Student: The target is the sucrose-phosphatase C-terminal domain-containing protein from a Chloroflexota bacterium.

Target sequence: MNMSERVNREIGELHQFFEDWFLGKLPQTKEAFARFSSHMAEDFHIIPPSGAIISREELINNLWNAHNNTDAEFKIWVENIQVYVRPSFIYATYEEWQRRDGETTVRLSTAIFQEIEGAANQLQWLHVHETWMKP

Starting nanobody, numbered sequentially: QVQLQESGGGLVQAGGSLRLSCAASGRPGSHGTSGWYRQAPGKERELVATILGYIYVHYADSVRGRFTIARDNAKNTVYLQMNSLNPEDTAVYYCNALVWGLYDGDLARYWGQGTQVTVSS

Predicted structure:
Amino acid sequence: MNMSERVNREIGELHQFFEDWFLGKLPQTKEAFARFSSHMAEDFHIIPPSGAIISREELINNLWNAHNNTDAEFKIWVENIQVYVRPSFIYATYEEWQRRDGETTVRLSTAIFQEIEGAANQLQWLHVHETWMKP
Amino acid sequence: QVQLQESGGGLVQAGGSLRLSCAASGRPGSHGTSGWYRQAPGKERELVATILGYIYVHYADSVRGRFTIARDNAKNTVYLQMNSLNPEDTAVYYCNALVWGLYDGDLARYWGQGTQVTVSS
Repeated sequence: MNMSERVNREIGELHQFFEDWFLGKLPQTKEAFARFSSHMAEDFHIIPPSGAIISREELINNLWNAHNNTDAEFKIWVENIQVYVRPSFIYATYEEWQRRDGETTVRLSTAIFQEIEGAANQLQWLHVHETWMKP
Repeated sequence: QVQLQESGGGLVQAGGSLRLSCAASGRPGSHGTSGWYRQAPGKERELVATILGYIYVHYADSVRGRFTIARDNAKNTVYLQMNSLNPEDTAVYYCNALVWGLYDGDLARYWGQGTQVTVSS
């Protein structure tokens, strides 16, 4: 599996994890949650469209507490993944689509990865930056 | 147009708790950023907490561990649970939403009118 295929798989699988987690389709256990937490670098940060800088610790705590927190229509999926391989890191851009209660939104995301042994797809998330995308 | 209405403010003794509510009406944007800000007399307005979606929650250092922001999308309402209040928390609290503008697709910012929180010693 080439790097582009591994990155596509990692992004898709993690967003499927988020959907399943919010819908309560996964058990609320550290084992199930590790699909997310073990893939985040120690100094991982995300900047969502709100402009806040969210640390790994904050994200872990918030996501854990968001287990099964929606009983409404909810889907997350990704489109238009572009992968850029550099000597010391990989980055990708993609669209994160969400549908909830008949409303659809899109974010344009940039993710930075490093290779890591022992993780699914052998990729670790270093950073994510997102902006709102106009459909 | 989005209209925001705060409620739940009032007078409370130090160490007490209050829960603020921010109800949105009009054309709600459930995916946008919501937040609470406060302004004490003679001070600039400052961020207290923000929430985007389910998991992008941020708190000012002065309130971390004491305040909790939460969203109820079914009611288009954002809450601020304030525990262990002290007199320095006395301020007018404003809710805020940054949502997609339905007419031009740009983000638009809306403010509520504010609710007074007074913490006595």

All structures and binding effects here are computed, so they are plausible estimates rather than measurements.

How does P28Q with L52I look for binding?

Tutor: Poor; predicted binding deteriorates. In the starting design, our incumbent, CDR1's Pro28 only grazes the target's Glu103, while CDR2's Leu52 rests against the target's Pro48, Pro49 and Trp132. The variant has no reliable placement. Isoleucine branches nearer the backbone and may fit those rings badly, but losing proline's rigidity could also matter.

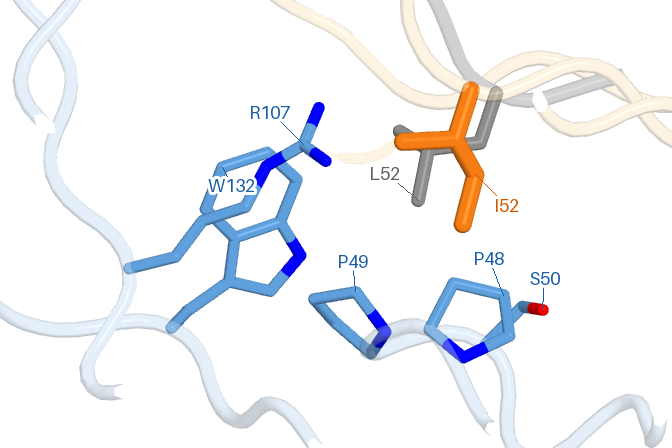
L52I beside target Pro48, Pro49 and Trp132, with the old side chain gray, the new one orange and target residues blue. Dashes in these pictures mark polar contacts in a single prediction; the text follows the consensus of the predictions, so the two can differ.

Student: Does the I55F variant retain less affinity than the incumbent?

Tutor: Yes, it is predicted to retain less. CDR2's Ile55 nestles among the target's helical residues Phe22, Leu59, Asn62 and Leu63, and its backbone hydrogen-bonds to Asn62. With phenylalanine, the docking becomes uncertain. Both side chains are hydrophobic, so the rigid ring is probably too large or the wrong shape.

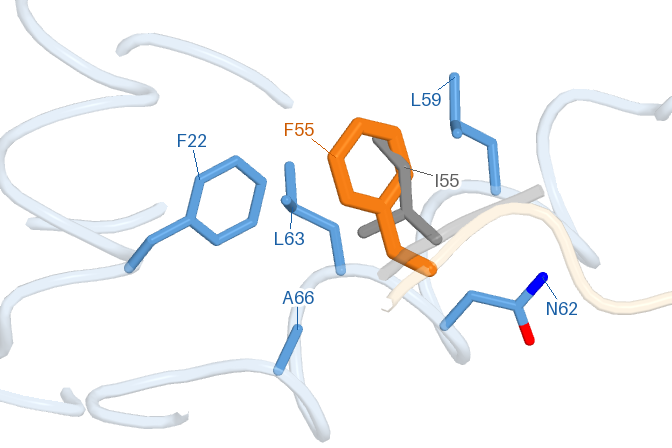
I55F with target Phe22, Leu59, Asn62 and Leu63.

Student: Is the H31M variant worse at binding?

Tutor: Yes, it is computed to be worse. CDR1's His31 lies against the target's Arg100, Glu103 and Thr105, and methionine yields no dependable complex. That polar patch may be a poor home for a side chain with little hydrogen-bonding ability.

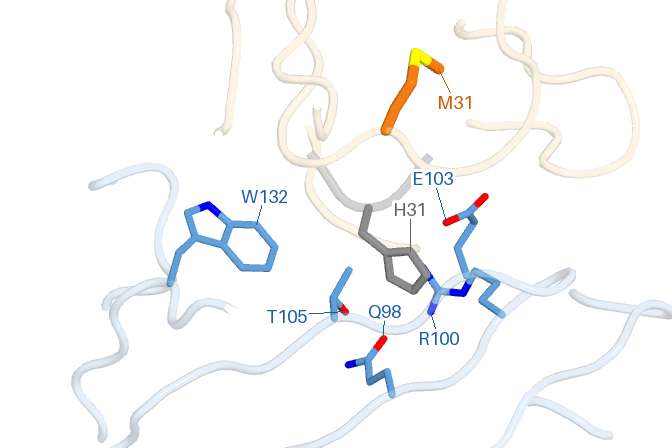
H31M with target Arg100, Glu103 and Thr105.

Student: Suppose I introduce L52H and Y56I. What happens to binding?

Tutor: Predicted binding decreases, and the binding mode is left in doubt. Histidine brings polarity to where the binder's Leu52 meets the target's prolines and tryptophan. Isoleucine removes the ring that CDR2's Tyr56 lays against the target's Ile46, Pro48 and Leu59. Either could be responsible.

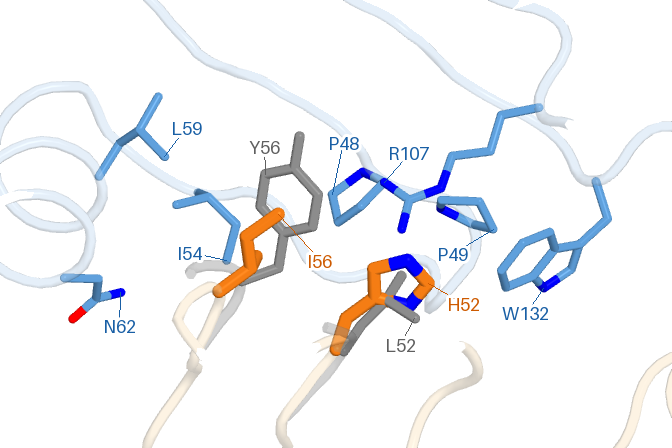
L52H and Y56I laid onto the earlier pose, near target Pro48, Pro49, Leu59 and Trp132.

Student: How does D104R look?

Tutor: Unremarkable, with predicted binding about unchanged, so the incumbent stays. CDR3's Asp104 merely brushes the target's Lys134, and arginine finds no lasting partner. The binder's Asp106 loses its salt bridge to Lys134, and its Tyr54 loses packing on the target's Phe22 and a hydrogen bond to the target's Arg100. Those interactions appear dispensable.

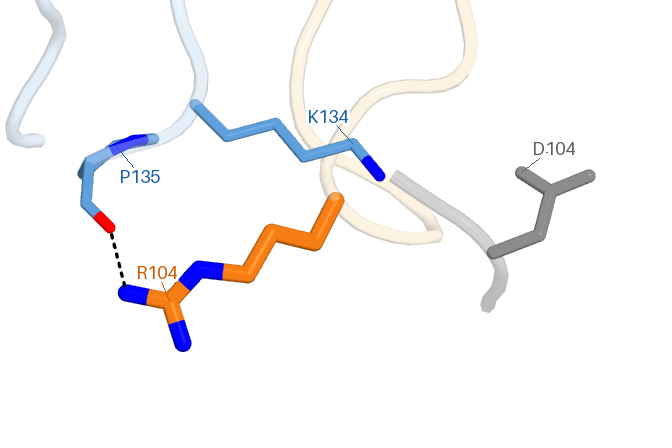
D104R near target Lys134 and Pro135, with the old binder laid onto the new pose.

Student: Does the L107F variant retain less affinity?

Tutor: Yes, less is expected. CDR3's Leu107 leans on Trp132 in a target strand. Aromatic rings can stack well, but this variant cannot be placed with confidence, which suggests that the space suits leucine's smaller, more adaptable shape.

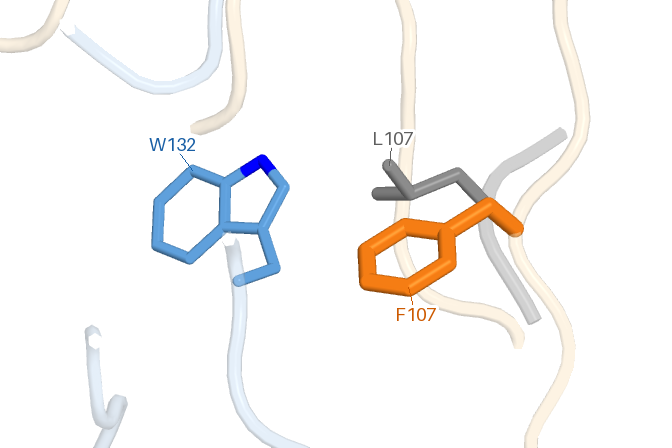
L107F laid onto the earlier pose beside target Trp132.

Student: Is the Y56F variant worse at binding?

Tutor: No, it is predicted to be about equivalent, and is not carried forward. Phenylalanine covers the target's Ile46, Pro48 and Leu59 just as tyrosine does, so the hydroxyl seems unnecessary. Elsewhere, the binder's Tyr54 leaves the target's Phe22 and the binder's Asp106 loses its salt bridge, again at little apparent cost.

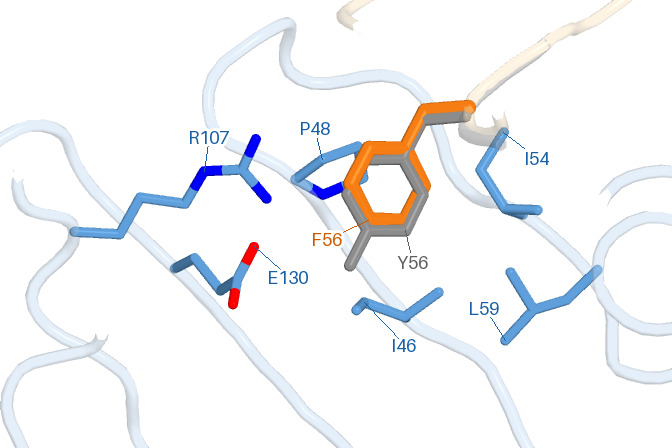
Y56F with target Ile46, Pro48 and Leu59.

Student: What happens to binding if I introduce Y54G?

Tutor: Predicted binding stays roughly put, as does the incumbent. CDR2's Tyr54 touches the target's Phe22, Asn69 and Arg100 and hydrogen-bonds to Thr70 and Arg100, whereas glycine makes no consistent contact. The binder's Ile55 also slips off the target's Leu59, while its Trp100 reaches the target's Pro135. Evidently a residue can look well connected yet contribute little overall.

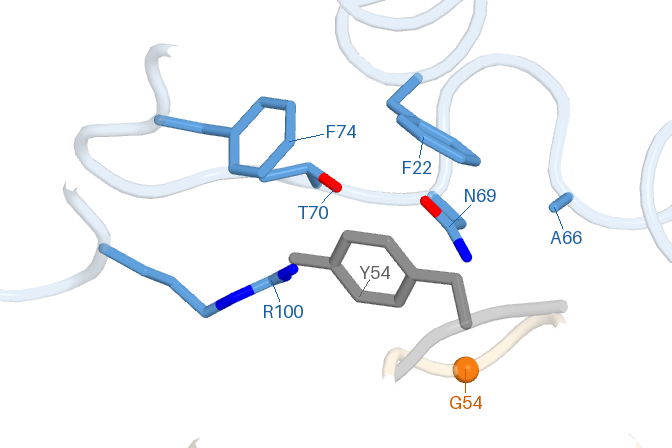
Y54G with target Phe22, Asn69, Thr70 and Arg100.

Student: How does W100T look for binding?

Tutor: Poor; modelled binding deteriorates. CDR3's Trp100 spreads across the target's Trp132, Met133 and Lys134, and with threonine no convincing arrangement emerges. So small a side chain presumably cannot replace the indole's broad surface.

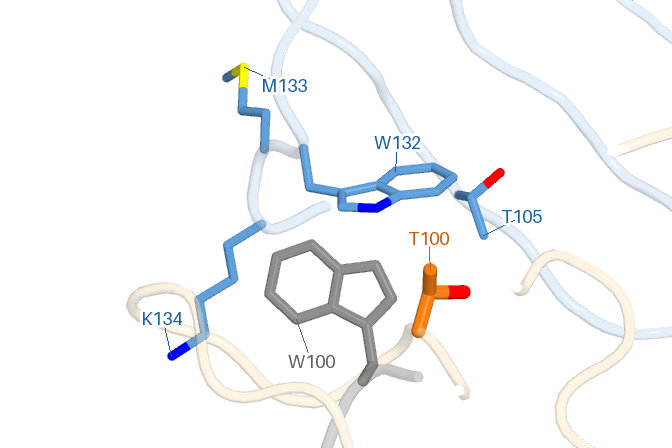
W100T with target Trp132, Met133 and Lys134.

Student: Does the D104S variant retain less affinity?

Tutor: No, it is predicted to retain about the same, and is not adopted. Serine, like aspartate, only skims the target's Lys134. The binder's Trp100 and Asp106 disengage from that lysine, and its Tyr54 loses the hydrogen bond to the target's Arg100, while its His58 gains one to the target's Glu58. Charge at binder position 104 seems to matter little.

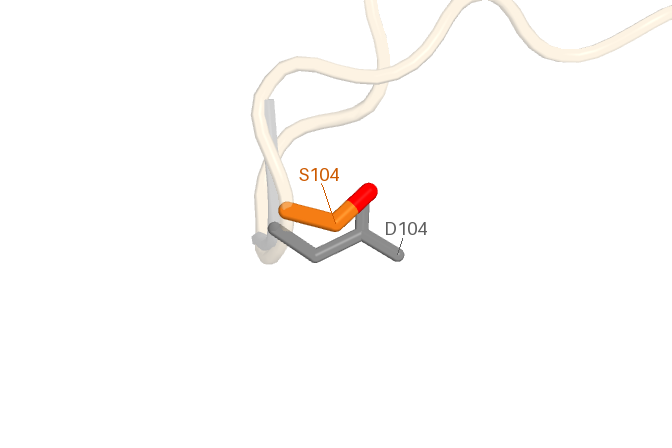
D104S, with no target residue close enough to be drawn.

Student: Is the variant with H31N and L52I worse at binding?

Tutor: Yes, the prediction is worse, with no trustworthy pose. Asparagine shrinks the binder side chain facing the target's Arg100, Glu103 and Thr105, while isoleucine reshapes the one facing its Pro48, Pro49 and Trp132. L52I appears in an earlier setback too, but this pair alone cannot settle the blame.

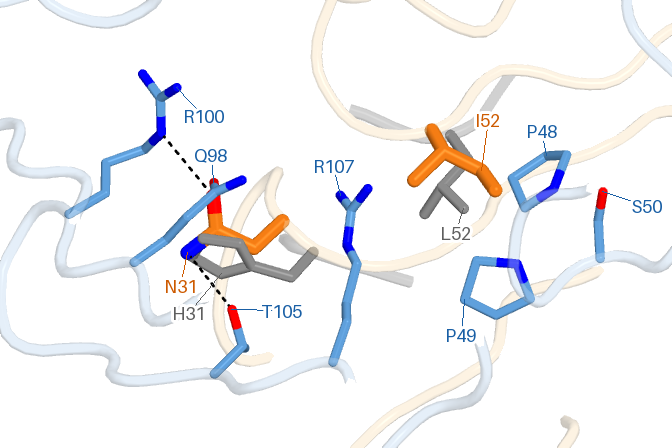
H31N and L52I with target Pro48, Pro49, Arg100 and Thr105.

Student: Say I introduce G29N. What happens?

Tutor: Computed binding holds about level, so the incumbent remains. CDR1's Gly29 hardly meets the target's Glu103, and asparagine makes no persistent contact, suggesting a peripheral position. The binder's Tyr54 again loses its Phe22 packing and Arg100 hydrogen bond on the target, and the binder's Trp100 leaves the target's Met133.

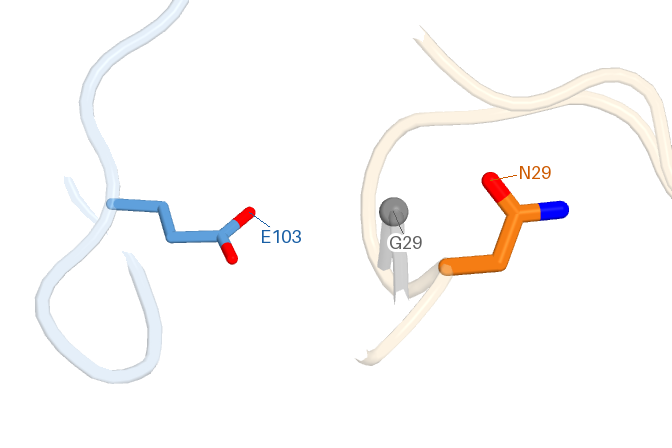
G29N near target Glu103.

Student: How do S30K and L52I look together?

Tutor: Poor; expected binding deteriorates, and the complex is uncertain. CDR1's Ser30 sits at the fringe of the target's Arg100 and Glu103, where lysine could meet either repulsion or attraction. Isoleucine again replaces the leucine facing the target's prolines. Every variant carrying L52I fares worse, making it the common suspect, though it never appears alone.

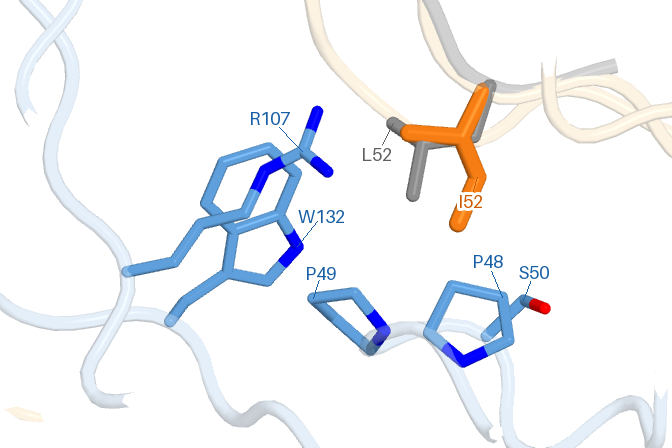
L52I with target Pro48, Pro49, Ser50 and Trp132.

Student: Does the variant with S30H and Y56V retain less affinity?

Tutor: Yes, less is predicted, and its position on the target is unresolved. Histidine adds bulk near the target's Arg100 and Glu103, while valine removes the ring covering its Ile46, Pro48 and Leu59. Since phenylalanine is tolerated at binder position 56, ring loss is a plausible cause, but both ringless variants carry a second substitution.

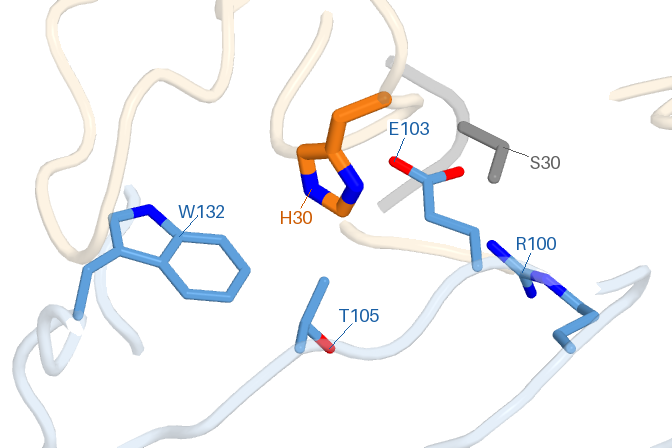
S30H laid onto the earlier pose near target Arg100, Glu103 and Thr105.

Student: Is H31N on its own worse at binding?

Tutor: No, it is computed to be roughly equivalent, and the incumbent stands. Asparagine trades histidine's wider contact for packing and a hydrogen bond with the target's Thr105. The binder's His58 gains contacts with the target's Ile54 and Glu58, while the binder's Tyr54 loses some of its own. Unlike methionine, a compact polar residue seems acceptable here. That points to L52I as the trouble in their earlier pairing.

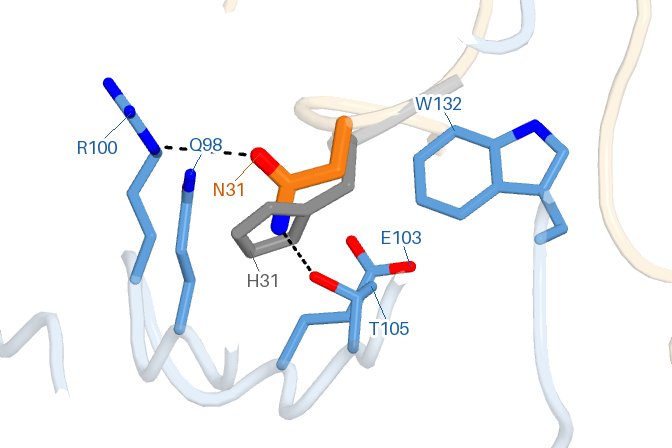
H31N with target Arg100, Glu103 and Thr105.

Student: If I introduce D106W, what happens to binding?

Tutor: Predicted binding decreases. CDR3's Asp106 forms a salt bridge with the target's Lys134, and the tryptophan variant has no well-defined pose. Other variants lose that bridge harmlessly, so its loss is an unlikely explanation. The bulky indole may instead crowd the interface or disturb CDR3.

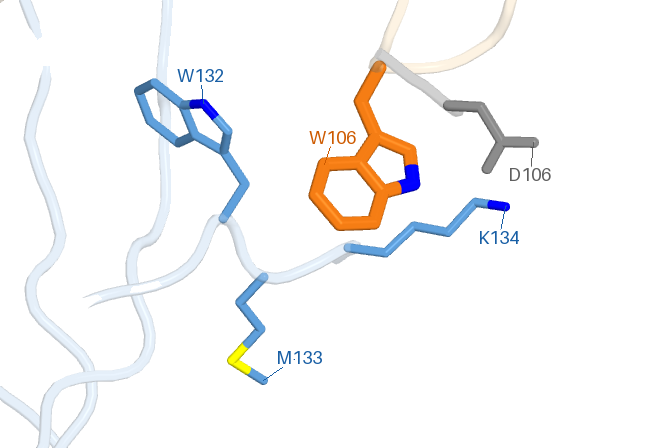
D106W laid onto the earlier pose near target Trp132, Met133 and Lys134.

Student: How does G53D look for binding?

Tutor: Very promising: predicted binding improves greatly, and this becomes the incumbent. CDR2's Gly53 has no stable contact, whereas aspartate forms salt bridges with Arg100 and Arg107 on the target's strands. Pairing with those positive charges apparently outweighs the like charge of the target's nearby Glu96. It also seems to cover the loss of binder His31's packing on target Thr105 and binder Arg64's salt bridge to target Glu58.

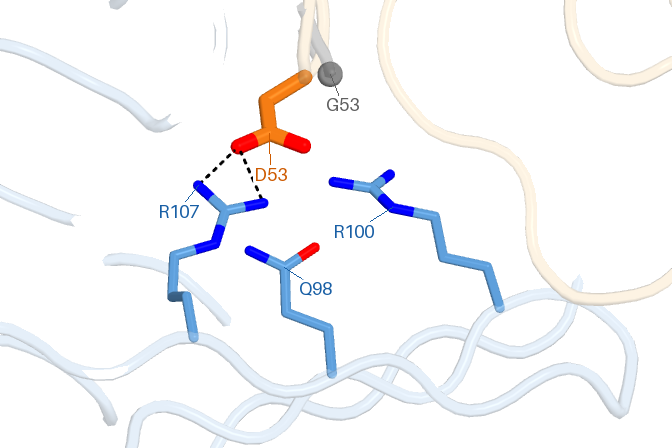
G53D with target Gln98, Arg100 and Arg107.

Student: With G53D in place, does adding H31N and Y54F leave less affinity?

Tutor: No, the variant is predicted to hold more, and it takes over as incumbent. In the G53D design, the binder's His31 only grazes the target's Glu103 and Thr105. Asparagine packs against the target's Arg100 and Thr105 and hydrogen-bonds to Arg100's backbone. Phenylalanine at binder position 54 keeps tyrosine's packing on that arginine. The binder's Pro28 also settles against the target's Asp101, to which the binder's Ser30 now hydrogen-bonds. A better-seated CDR1 may explain the gain, but neither substitution can claim it: H31N alone is neutral in the starting design, and Y54F is never isolated.

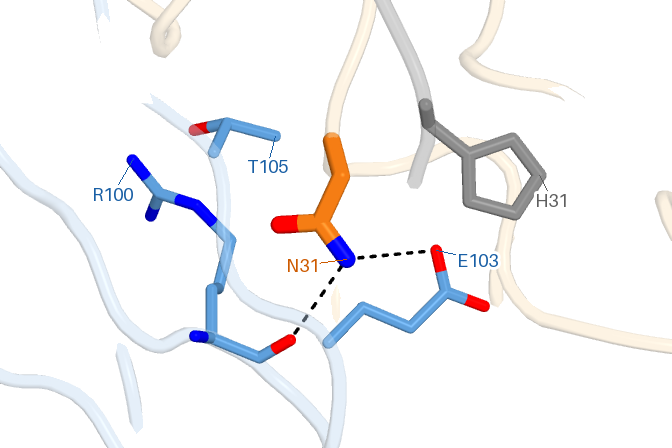
H31N with target Arg100, Glu103 and Thr105.

Student: Which design is best overall?

Tutor: The one carrying H31N, G53D and Y54F. It is predicted to bind far better than the start, with a confidently modelled interface.

Final sequence: QVQLQESGGGLVQAGGSLRLSCAASGRPGSNGTSGWYRQAPGKERELVATILDFIYVHYADSVRGRFTIARDNAKNTVYLQMNSLNPEDTAVYYCNALVWGLYDGDLARYWGQGTQVTVSS

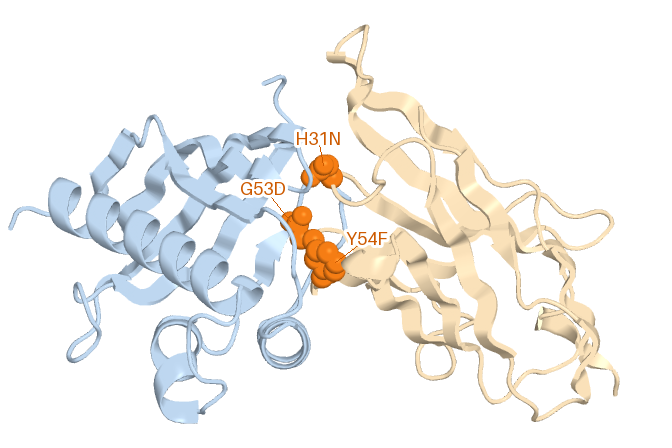
The whole final complex, with the target pale blue, the binder pale orange and the side chains that differ from the start as orange spheres.

Student: What does this target want from a binder?

Tutor: The predictions favor, most clearly, a negative charge at binder position 53, paired with the target's Arg100 and Arg107.

They also favor closely fitted hydrophobic side chains. The binder's Ile55 suits the target's helical patch around Phe22 and Leu63, and a ring at binder position 56, tyrosine or phenylalanine, covers the target's Ile46, Pro48 and Leu59. The binder's Leu52, Trp100 and Leu107 gather around the target's Trp132.

In CDR1, a compact polar residue at 31 suits the target's Arg100 and Thr105. In the final model, the binder's Ser30 and framework Asn73 hydrogen-bond to the target's Asp101, and its Arg27 pairs with the target's Glu103, though no step isolates their worth. Binder positions 29, 54 and 104 tolerate the substitutions tried.

The predictions argue against phenylalanine at binder position 55 or 107, methionine at 31, tryptophan at 106 and shrinking Trp100 to threonine. Replacing Leu52 or removing the ring at 56 also looks risky, although that evidence comes only from paired substitutions.